The target is a Streptomyces killer toxin-like beta/gamma crystallin domain-containing protein from Crossiella, possibly shown here as just one domain. The binder is a nanobody of 114 residues.

Target sequence: MSTRVLTVLAMSAVSLGTVSVAPAFAINEIGALECNNPVWVDKYFIIGIRNNDGGFKRCFANAGERSLDQPGVTNFSSGNNKGWFEYEPGDGSRYRHSFGKNQSKYQRYGAVVKIHIDR

Starting nanobody: QVQLVESGGGLVQVGGSLRLSCVVSGSVKDLGLMGWYRQAPGKRREMVADIDIFDDPNYAGSVKGRFTISRDNAKKTSYLQMNNVKPEDTGVYYCRLWNFGDYWGQGTQVTVSS

Predicted structure:
Amino acid sequence: MSTRVLTVLAMSAVSLGTVSVAPAFAINEIGALECNNPVWVDKYFIIGIRNNDGGFKRCFANAGERSLDQPGVTNFSSGNNKGWFEYEPGDGSRYRHSFGKNQSKYQRYGAVVKIHIDR
Amino acid sequence: QVQLVESGGGLVQVGGSLRLSCVVSGSVKDLGLMGWYRQAPGKRREMVADIDIFDDPNYAGSVKGRFTISRDNAKKTSYLQMNNVKPEDTGVYYCRLWNFGDYWGQGTQVTVSS
Repeated sequence: MSTRVLTVLAMSAVSLGTVSVAPAFAINEIGALECNNPVWVDKYFIIGIRNNDGGFKRCFANAGERSLDQPGVTNFSSGNNKGWFEYEPGDGSRYRHSFGKNQSKYQRYGAVVKIHIDR
Repeated sequence: QVQLVESGGGLVQVGGSLRLSCVVSGSVKDLGLMGWYRQAPGKRREMVADIDIFDDPNYAGSVKGRFTISRDNAKKTSYLQMNNVKPEDTGVYYCRLWNFGDYWGQGTQVTVSS
């Protein structure tokens, strides 16, 4: 499921004080050797990237949020994770795709810019 | 368990043609990105072509205009049509299924002779 994301920061209300943004928790990124090991494919949240030299993947684990700038994303697999990711396909907008466990999809997502994994 | 089996390799004369096939067997949820790589003696393995599930191909510059990648999802097969082959095309050709897993075939030899 993908929805268009609009981010608005409100910086002031004199009688209300300042708006604070809670820090995002960091997701663990899994190293390439473990990420490429098929034994773990059902464990991690995975994005697949296509480039001019073939493809590679990035794997993520544990609850939290992570900002990134990964162009060329063409698929994901959620493994044993629930959450969402945000992507920018190149039309000037940012979208959010929500996922449950054991889901995967091929779509030209473009740049994945944020990942969130639920506790 | 997933297996990739290449076929169609062999001896071909300069300027000739070969067609390589790669059949995917076993339980695979999605076929994903299918591709072909090659390795000549003493060199690293390099990408030749790949093709996504939308039939959108990508080619190494050295083979553009001469090679064509295609896929048949019903047969779980990818093809590499090699035309106007050159001596530098000699090597072992590996098919790759890359998706949420990363699977390679055992390779098929292509030898271009004058």

The site spans the target's strand residues Ile46 to Asn51, Gly55 to Lys57, Thr74 to Ser77, Tyr106 and Gln107, with Asn52 to Gly54 and Arg108 in loops. Numbering runs sequentially along each chain rather than following an antibody scheme.

All structures and outcomes here come from computation, not from measurements of binding. Each variant is compared with the incumbent, the best design so far, and every mutation is in the nanobody.

What happens when leucine 33, in CDR1, is changed to glutamate?

Prediction: The variant is predicted to bind worse. Leu33 rests against the target's Arg50. Glu33 forms a salt bridge with that arginine and hydrogen bonds with the target's Thr74 and Tyr106, but the binder's Phe100 loses a backbone hydrogen bond to the target's Lys57. The new polar contacts may not repay that loss and the cost of taking a charge out of water. Leucine stays.

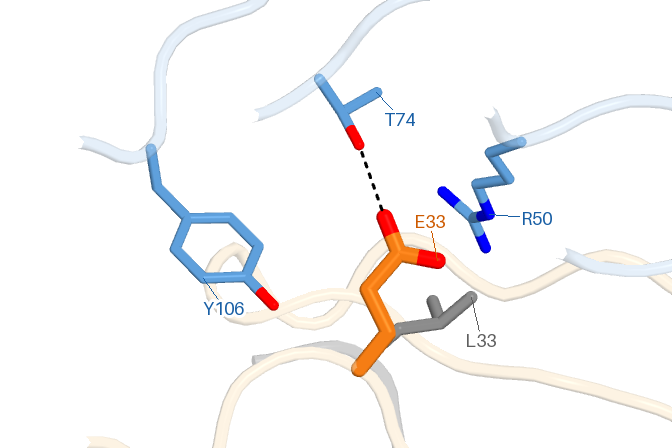
Leucine 33 to glutamate, with the old side chain in gray, the new one in orange and the target's Arg50, Thr74 and Tyr106 in blue. Throughout, dashed lines are the polar contacts of just the one model drawn; the text goes by what most predictions agree on, which may be fewer bonds.

What about leucine 33 to glutamine, together with phenylalanine 54 to glycine and asparagine 58 to serine in CDR2?

Prediction: A large loss is predicted, and no reliable binding arrangement emerges. In the incumbent, Leu33 lies against the target's Arg50 and Phe54 against its Arg108, while Asn58 only grazes its Arg50 to Asn52 stretch. Giving up hydrophobic contact with the arginines could be costly, but no single mutation can be blamed. None is kept.

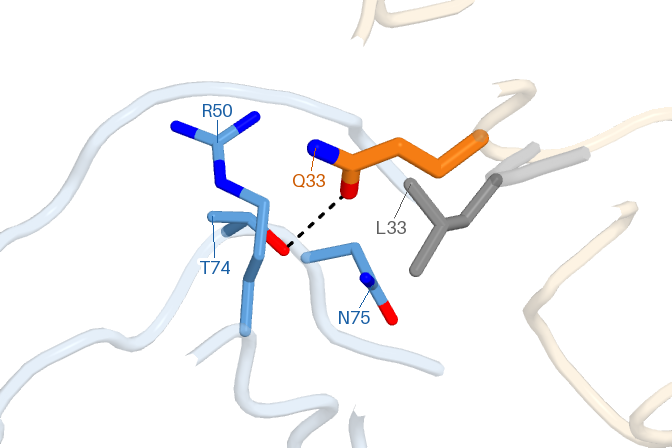
Leucine 33 to glutamine, with the target's Arg50, Thr74 and Asn75.

How does aspartate 30 to isoleucine, in CDR1, fare?

Prediction: The mutation is predicted to be neutral. Asp30 hydrogen bonds to the target's Ser104 and touches its Tyr106, whereas Ile30 holds no lasting contact. The binder's Asp52 now reaches that tyrosine, and Phe100 loses its backbone bond to the target's Lys57. Asp30's contacts appear dispensable in this design, but without a gain the incumbent stands.

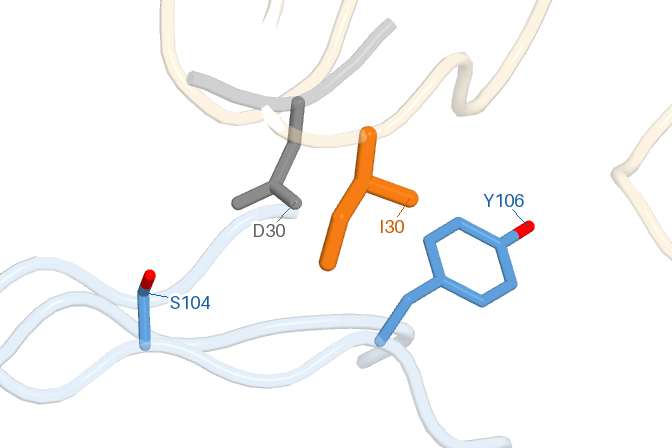
Aspartate 30 to isoleucine, with the target's Ser104 and Tyr106.

What does aspartate 102 to glycine, in CDR3, do?

Prediction: It is predicted to destabilize the complex severely, leaving the nanobody with no well-defined placement. Asp102 has no persistent contact with the target in the incumbent, so contacts do not explain the result. Glycine may loosen CDR3, whose Trp98 and Phe100 cover much of the site. The mutation is dropped.

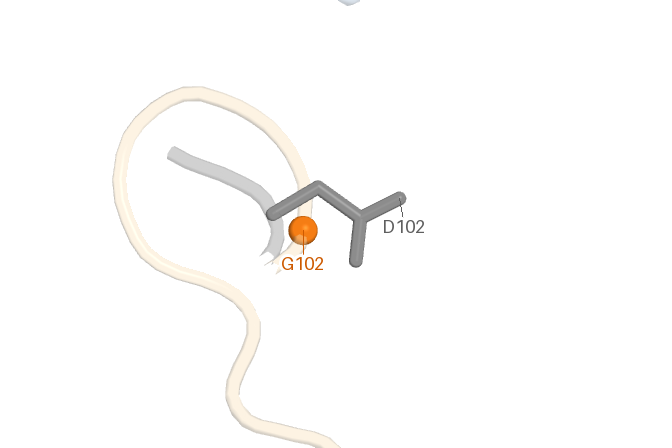
Aspartate 102 to glycine, overlaid on the incumbent's pose, with no target residue near enough to draw.

What follows from asparagine 58 to glutamine, in CDR2?

Prediction: This variant is predicted to bind better. Where Asn58 only brushes the target, Gln58 settles against the target's Arg50 and hydrogen bonds to the backbone of its Asn51. The binder's Asp30 also gains a hydrogen bond to the target's Tyr106. Glutamine offers the same amide on a side chain one carbon longer, which probably supplies the missing reach. The variant becomes the incumbent.

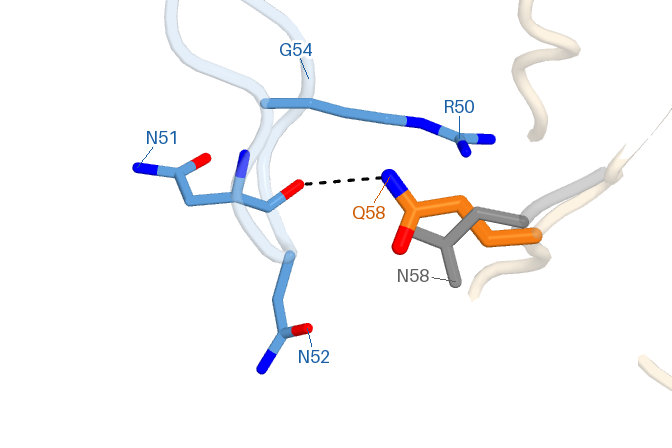
Asparagine 58 to glutamine, with the target's Arg50, Asn51, Asn52 and Gly54.

How does aspartate 56 to glutamate, also in CDR2, compare?

Prediction: Affinity is expected to stay about the same. Both residues form a salt bridge with the target's Arg108 and a hydrogen bond involving backbone with its Arg50. Arginine's long, flexible side chain can presumably meet a carboxylate at either distance. Asp56 remains.

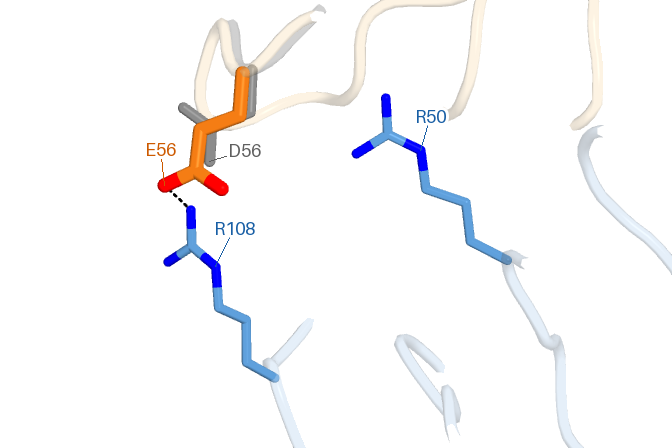
Aspartate 56 to glutamate, with the target's Arg50 and Arg108.

What is the effect of glycine 32 to arginine, in CDR1?

Prediction: The mutation is expected to reduce affinity sharply. Gly32 makes only glancing contact with the target's Tyr106, and with Arg32 the complex cannot be modelled with confidence. There may be no room for a large side chain, or the loop may need a backbone shape that glycine adopts most easily. Glycine is retained.

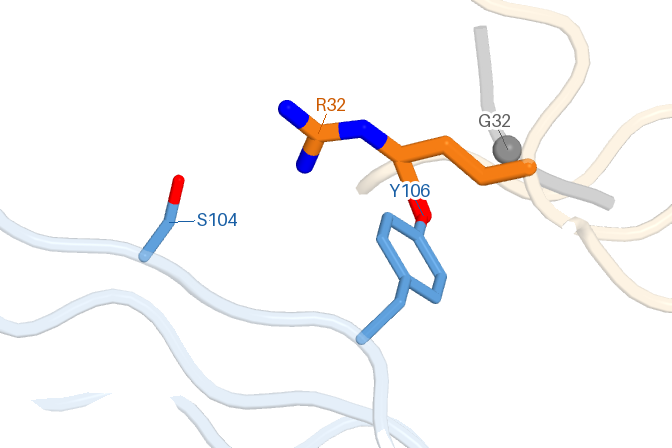
Glycine 32 to arginine, with the target's Ser104 and Tyr106.

What happens with arginine 96 to serine, in CDR3?

Prediction: Little change in binding is predicted, although the nanobody shifts on the target. Arg96 hydrogen bonds to the backbone of the target's Gly55, while Ser96 bonds to its Arg50 instead. The binder's Leu33 moves from the target's Arg50 to Thr74, and framework residues Tyr37 and Arg45 engage the target's Asn52 as Tyr37 and Met47 let go of its Asp53. These exchanges seem to cancel, and the incumbent is unchanged.

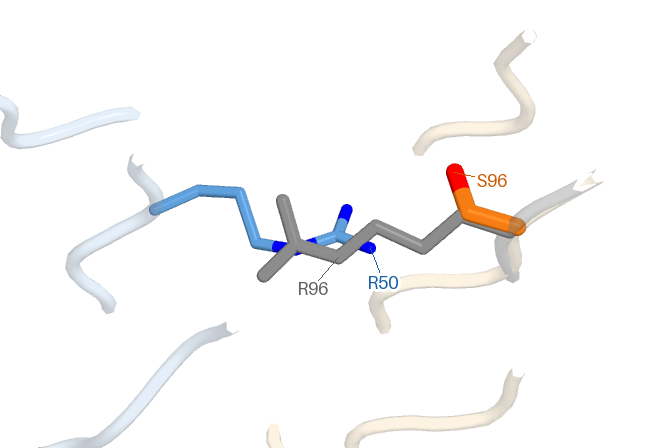
Arginine 96 to serine, with the old binder overlaid on the new pose and the target's Arg50 shown.

And aspartate 55 to glycine, in CDR2?

Prediction: The mutation is predicted to be beneficial. Neither residue keeps a contact with the target, and the binder's Phe100 even loses touch with the target's Ser104, so contacts do not account for the gain. Glycine might ease a turn in CDR2 or relieve repulsion among the loop's aspartates. It is carried forward alongside Gln58.

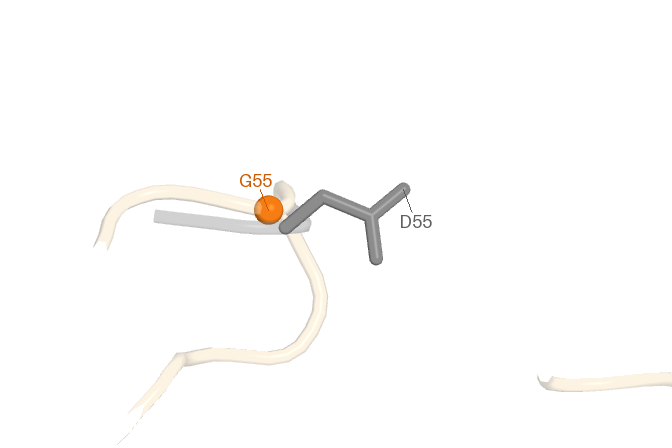
Aspartate 55 to glycine, with no target residue close enough to appear.

What comes of combining aspartate 50 to glutamine and aspartate 52 to tyrosine, in CDR2, with arginine 96 to serine?

Prediction: The combination is expected to enhance affinity. The binder's Asp50 and Asp52 both give up salt bridges with the target's Arg50. Gln50 hardly reaches that arginine, while Tyr52 lies across the target's Thr74, Tyr106, Gln107 and Arg108, a surface well suited to a broad ring with a polar tip.

The nanobody shifts, and the target's Arg50 finds new partners: Ser96, which replaces Arg96 and its bond to the target's Gly55 backbone, and framework Tyr37 both hydrogen bond to it. The binder's Asp102 forms a salt bridge with it in this pose. Ser96 alone is neutral in the earlier design, so the gain probably involves the CDR2 mutations, but this variant cannot divide the credit. All three enter the incumbent.

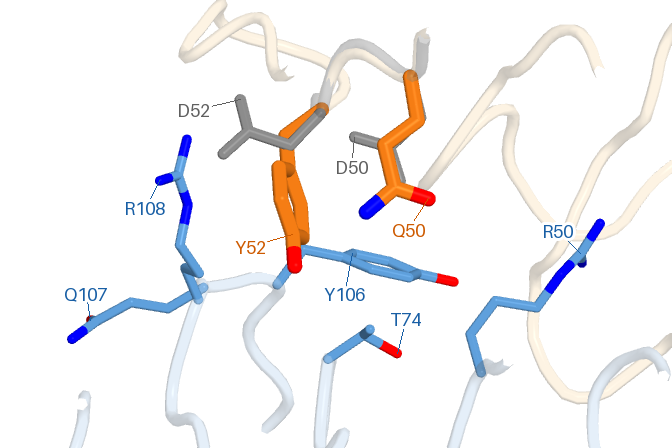
Aspartate 52 to tyrosine and aspartate 50 to glutamine, with the old binder overlaid on the new pose and the target's Arg50, Thr74, Tyr106, Gln107 and Arg108 shown.

How does aspartate 102 to valine fare in this background?

Prediction: The variant is predicted to bind far worse, with no dependable pose. Besides pairing with the target's Arg50, Asp102 now touches the target's Gly54 and hydrogen bonds to the backbone of its Gly55. Valine's side chain can supply neither charge nor hydrogen bonds, which plausibly contributes to the loss. Aspartate stays.

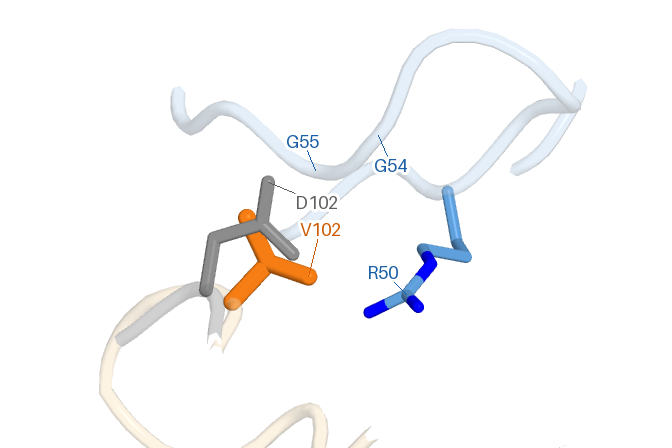
Aspartate 102 to valine, overlaid on the incumbent's pose, with the target's Arg50, Gly54 and Gly55.

What about glycine 32 to phenylalanine?

Prediction: This is predicted to be strongly deleterious. Gly32 still just skims the target's Tyr106, and Phe32 yields no trustworthy complex. Since a neutral ring fares as poorly as a charged arginine, bulk or backbone shape is a likelier cause than charge. The incumbent holds.

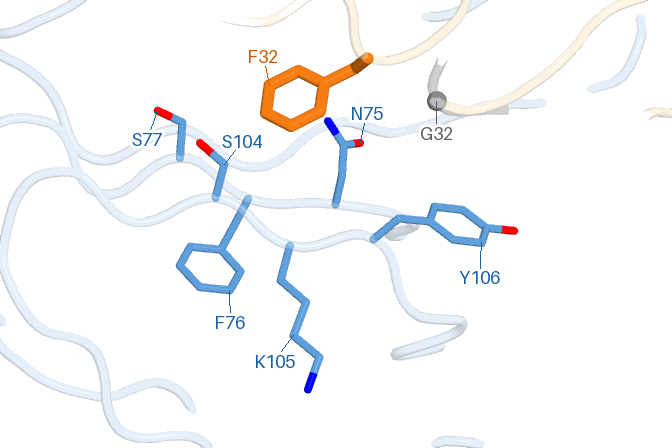
Glycine 32 to phenylalanine, with the target's Asn75 to Ser77 and Ser104 to Tyr106.

What happens when aspartate 30 to asparagine, serine 96 to threonine and phenylalanine 100 to tryptophan are made together?

Prediction: The result is a large predicted loss, with the nanobody in a different pose. Asn30 leaves the target's Tyr106 and only brushes its Asn51 and Asp53, and Thr96 lacks serine's hydrogen bond to the target's Arg50. Phe100 sits among the target's Ile46, Gly48, Lys57 and Asn75 to Ser77, whereas Trp100 ends up against its Arg50, Gly54 and Gly55, with a backbone hydrogen bond to the last. The larger ring may not fit the original spot, though its effect cannot be separated from the other mutations. All three are discarded.

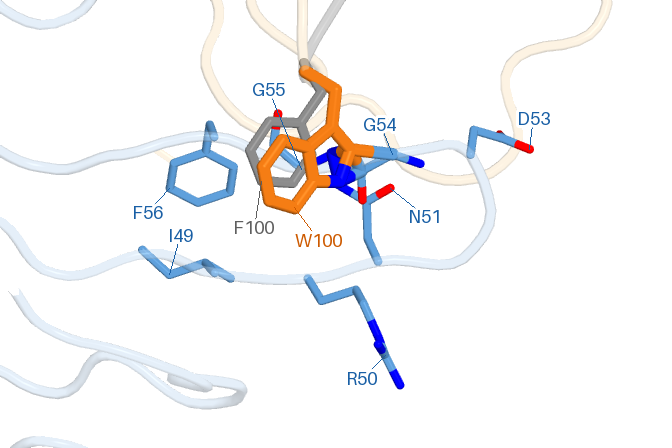
Phenylalanine 100 to tryptophan, with the old binder overlaid on the new pose and the target's Ile49 to Asn51 and Asp53 to Phe56 shown.

How do glycine 32 to arginine, tyrosine 52 to asparagine and serine 96 to tyrosine act together?

Prediction: They are expected to reduce affinity greatly, and no convincing arrangement is found. The variant gives up the ring that covers the target's Thr74 and Tyr106 to Arg108, along with the small serine that bonds to its Arg50. Arg32 alone produces a large predicted loss in an earlier design and might suffice here, so little can be concluded about the other two. None is adopted.

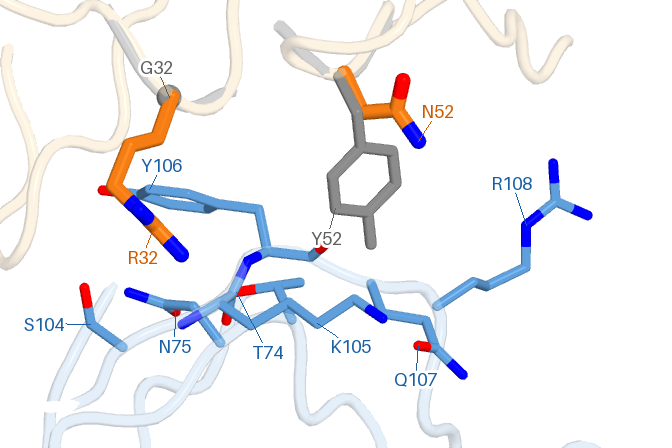
Tyrosine 52 to asparagine and glycine 32 to arginine, overlaid on the incumbent's pose, with the target's Thr74, Asn75 and Ser104 to Arg108.

What does aspartate 102 to serine do?

Prediction: It is predicted to destabilize the complex greatly, leaving the pose uncertain. Serine is polar, but it is shorter than aspartate and cannot form the salt bridge with the target's Arg50. Glycine, valine and serine all lack the carboxylate, yet glycine is costly even when Asp102 has no regular target contact. The aspartate may therefore support CDR3 as well as meet the target. It is kept.

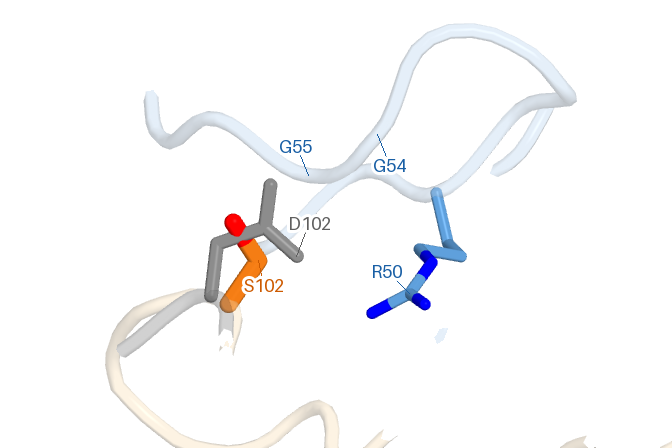
Aspartate 102 to serine, overlaid on the incumbent's pose, with the target's Arg50, Gly54 and Gly55.

What happens when tyrosine 52 is changed back to aspartate?

Prediction: The variant is predicted to bind much worse and has no reliable pose. The reversal removes the ring that spans the target's Thr74, Tyr106, Gln107 and Arg108. This isolates Tyr52 as important alongside Gln50 and Ser96. Aspartate serves in the earlier designs, where it pairs with the target's Arg50, so the needs of this position seem to depend on its neighbors and the pose. Tyrosine stays.

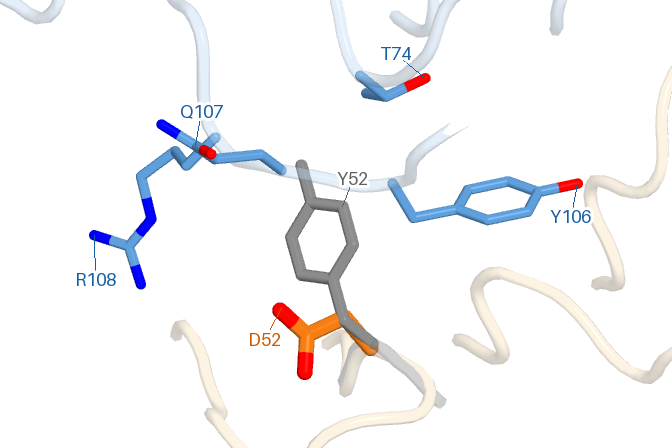
Tyrosine 52 to aspartate, overlaid on the incumbent's pose, with the target's Thr74, Tyr106, Gln107 and Arg108.

The best design overall carries aspartate 50 to glutamine, aspartate 52 to tyrosine, aspartate 55 to glycine, asparagine 58 to glutamine and arginine 96 to serine. It is predicted to bind far better than the starting nanobody, and its interface is modelled with confidence.

Final nanobody: QVQLVESGGGLVQVGGSLRLSCVVSGSVKDLGLMGWYRQAPGKRREMVAQIYIFGDPQYAGSVKGRFTISRDNAKKTSYLQMNNVKPEDTGVYYCSLWNFGDYWGQGTQVTVSS

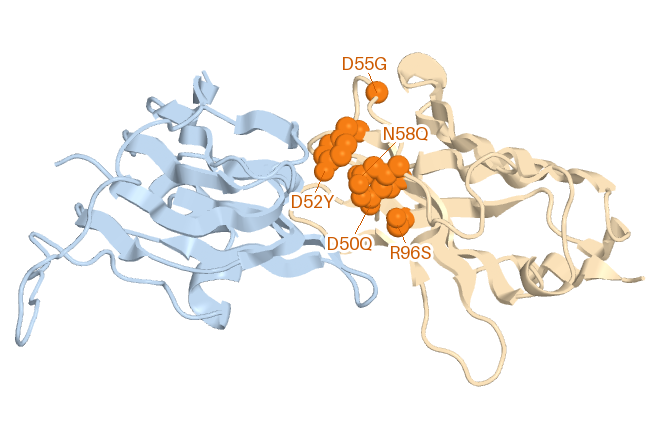
The whole final complex, with the target in pale blue, the binder in pale orange and the side chains that differ from the start as orange spheres.

For this target, the predictions favor a binder that surrounds the target's Arg50 with varied partners: a carboxylate at binder position 102, hydroxyl groups from Ser96 and Tyr37, and nonpolar surface from Leu33, Trp98 and Trp104. They favor tyrosine at binder position 52 over the target's Thr74 and Tyr106 to Arg108, with an acidic residue at 56 and glutamine at 58, both of which meet the target's Arg108 in the final pose. Glycine is preferred to aspartate at binder position 55, for reasons the contacts leave open. The rings of the binder's Trp98 and Phe100 cover the target's strands around Gly48 and Asn75, though neither is tested alone, and framework Arg44, Arg45 and Met47 hold the target's loop at Asn52 and Asp53.

The predictions argue against bulky side chains at binder position 32, glutamate at 33, replacing Asp102, and returning 52 to aspartate once the pose has shifted. They also caution against judging a mutation by its salt bridges alone, since adding one can accompany a predicted loss and trading some away a predicted gain.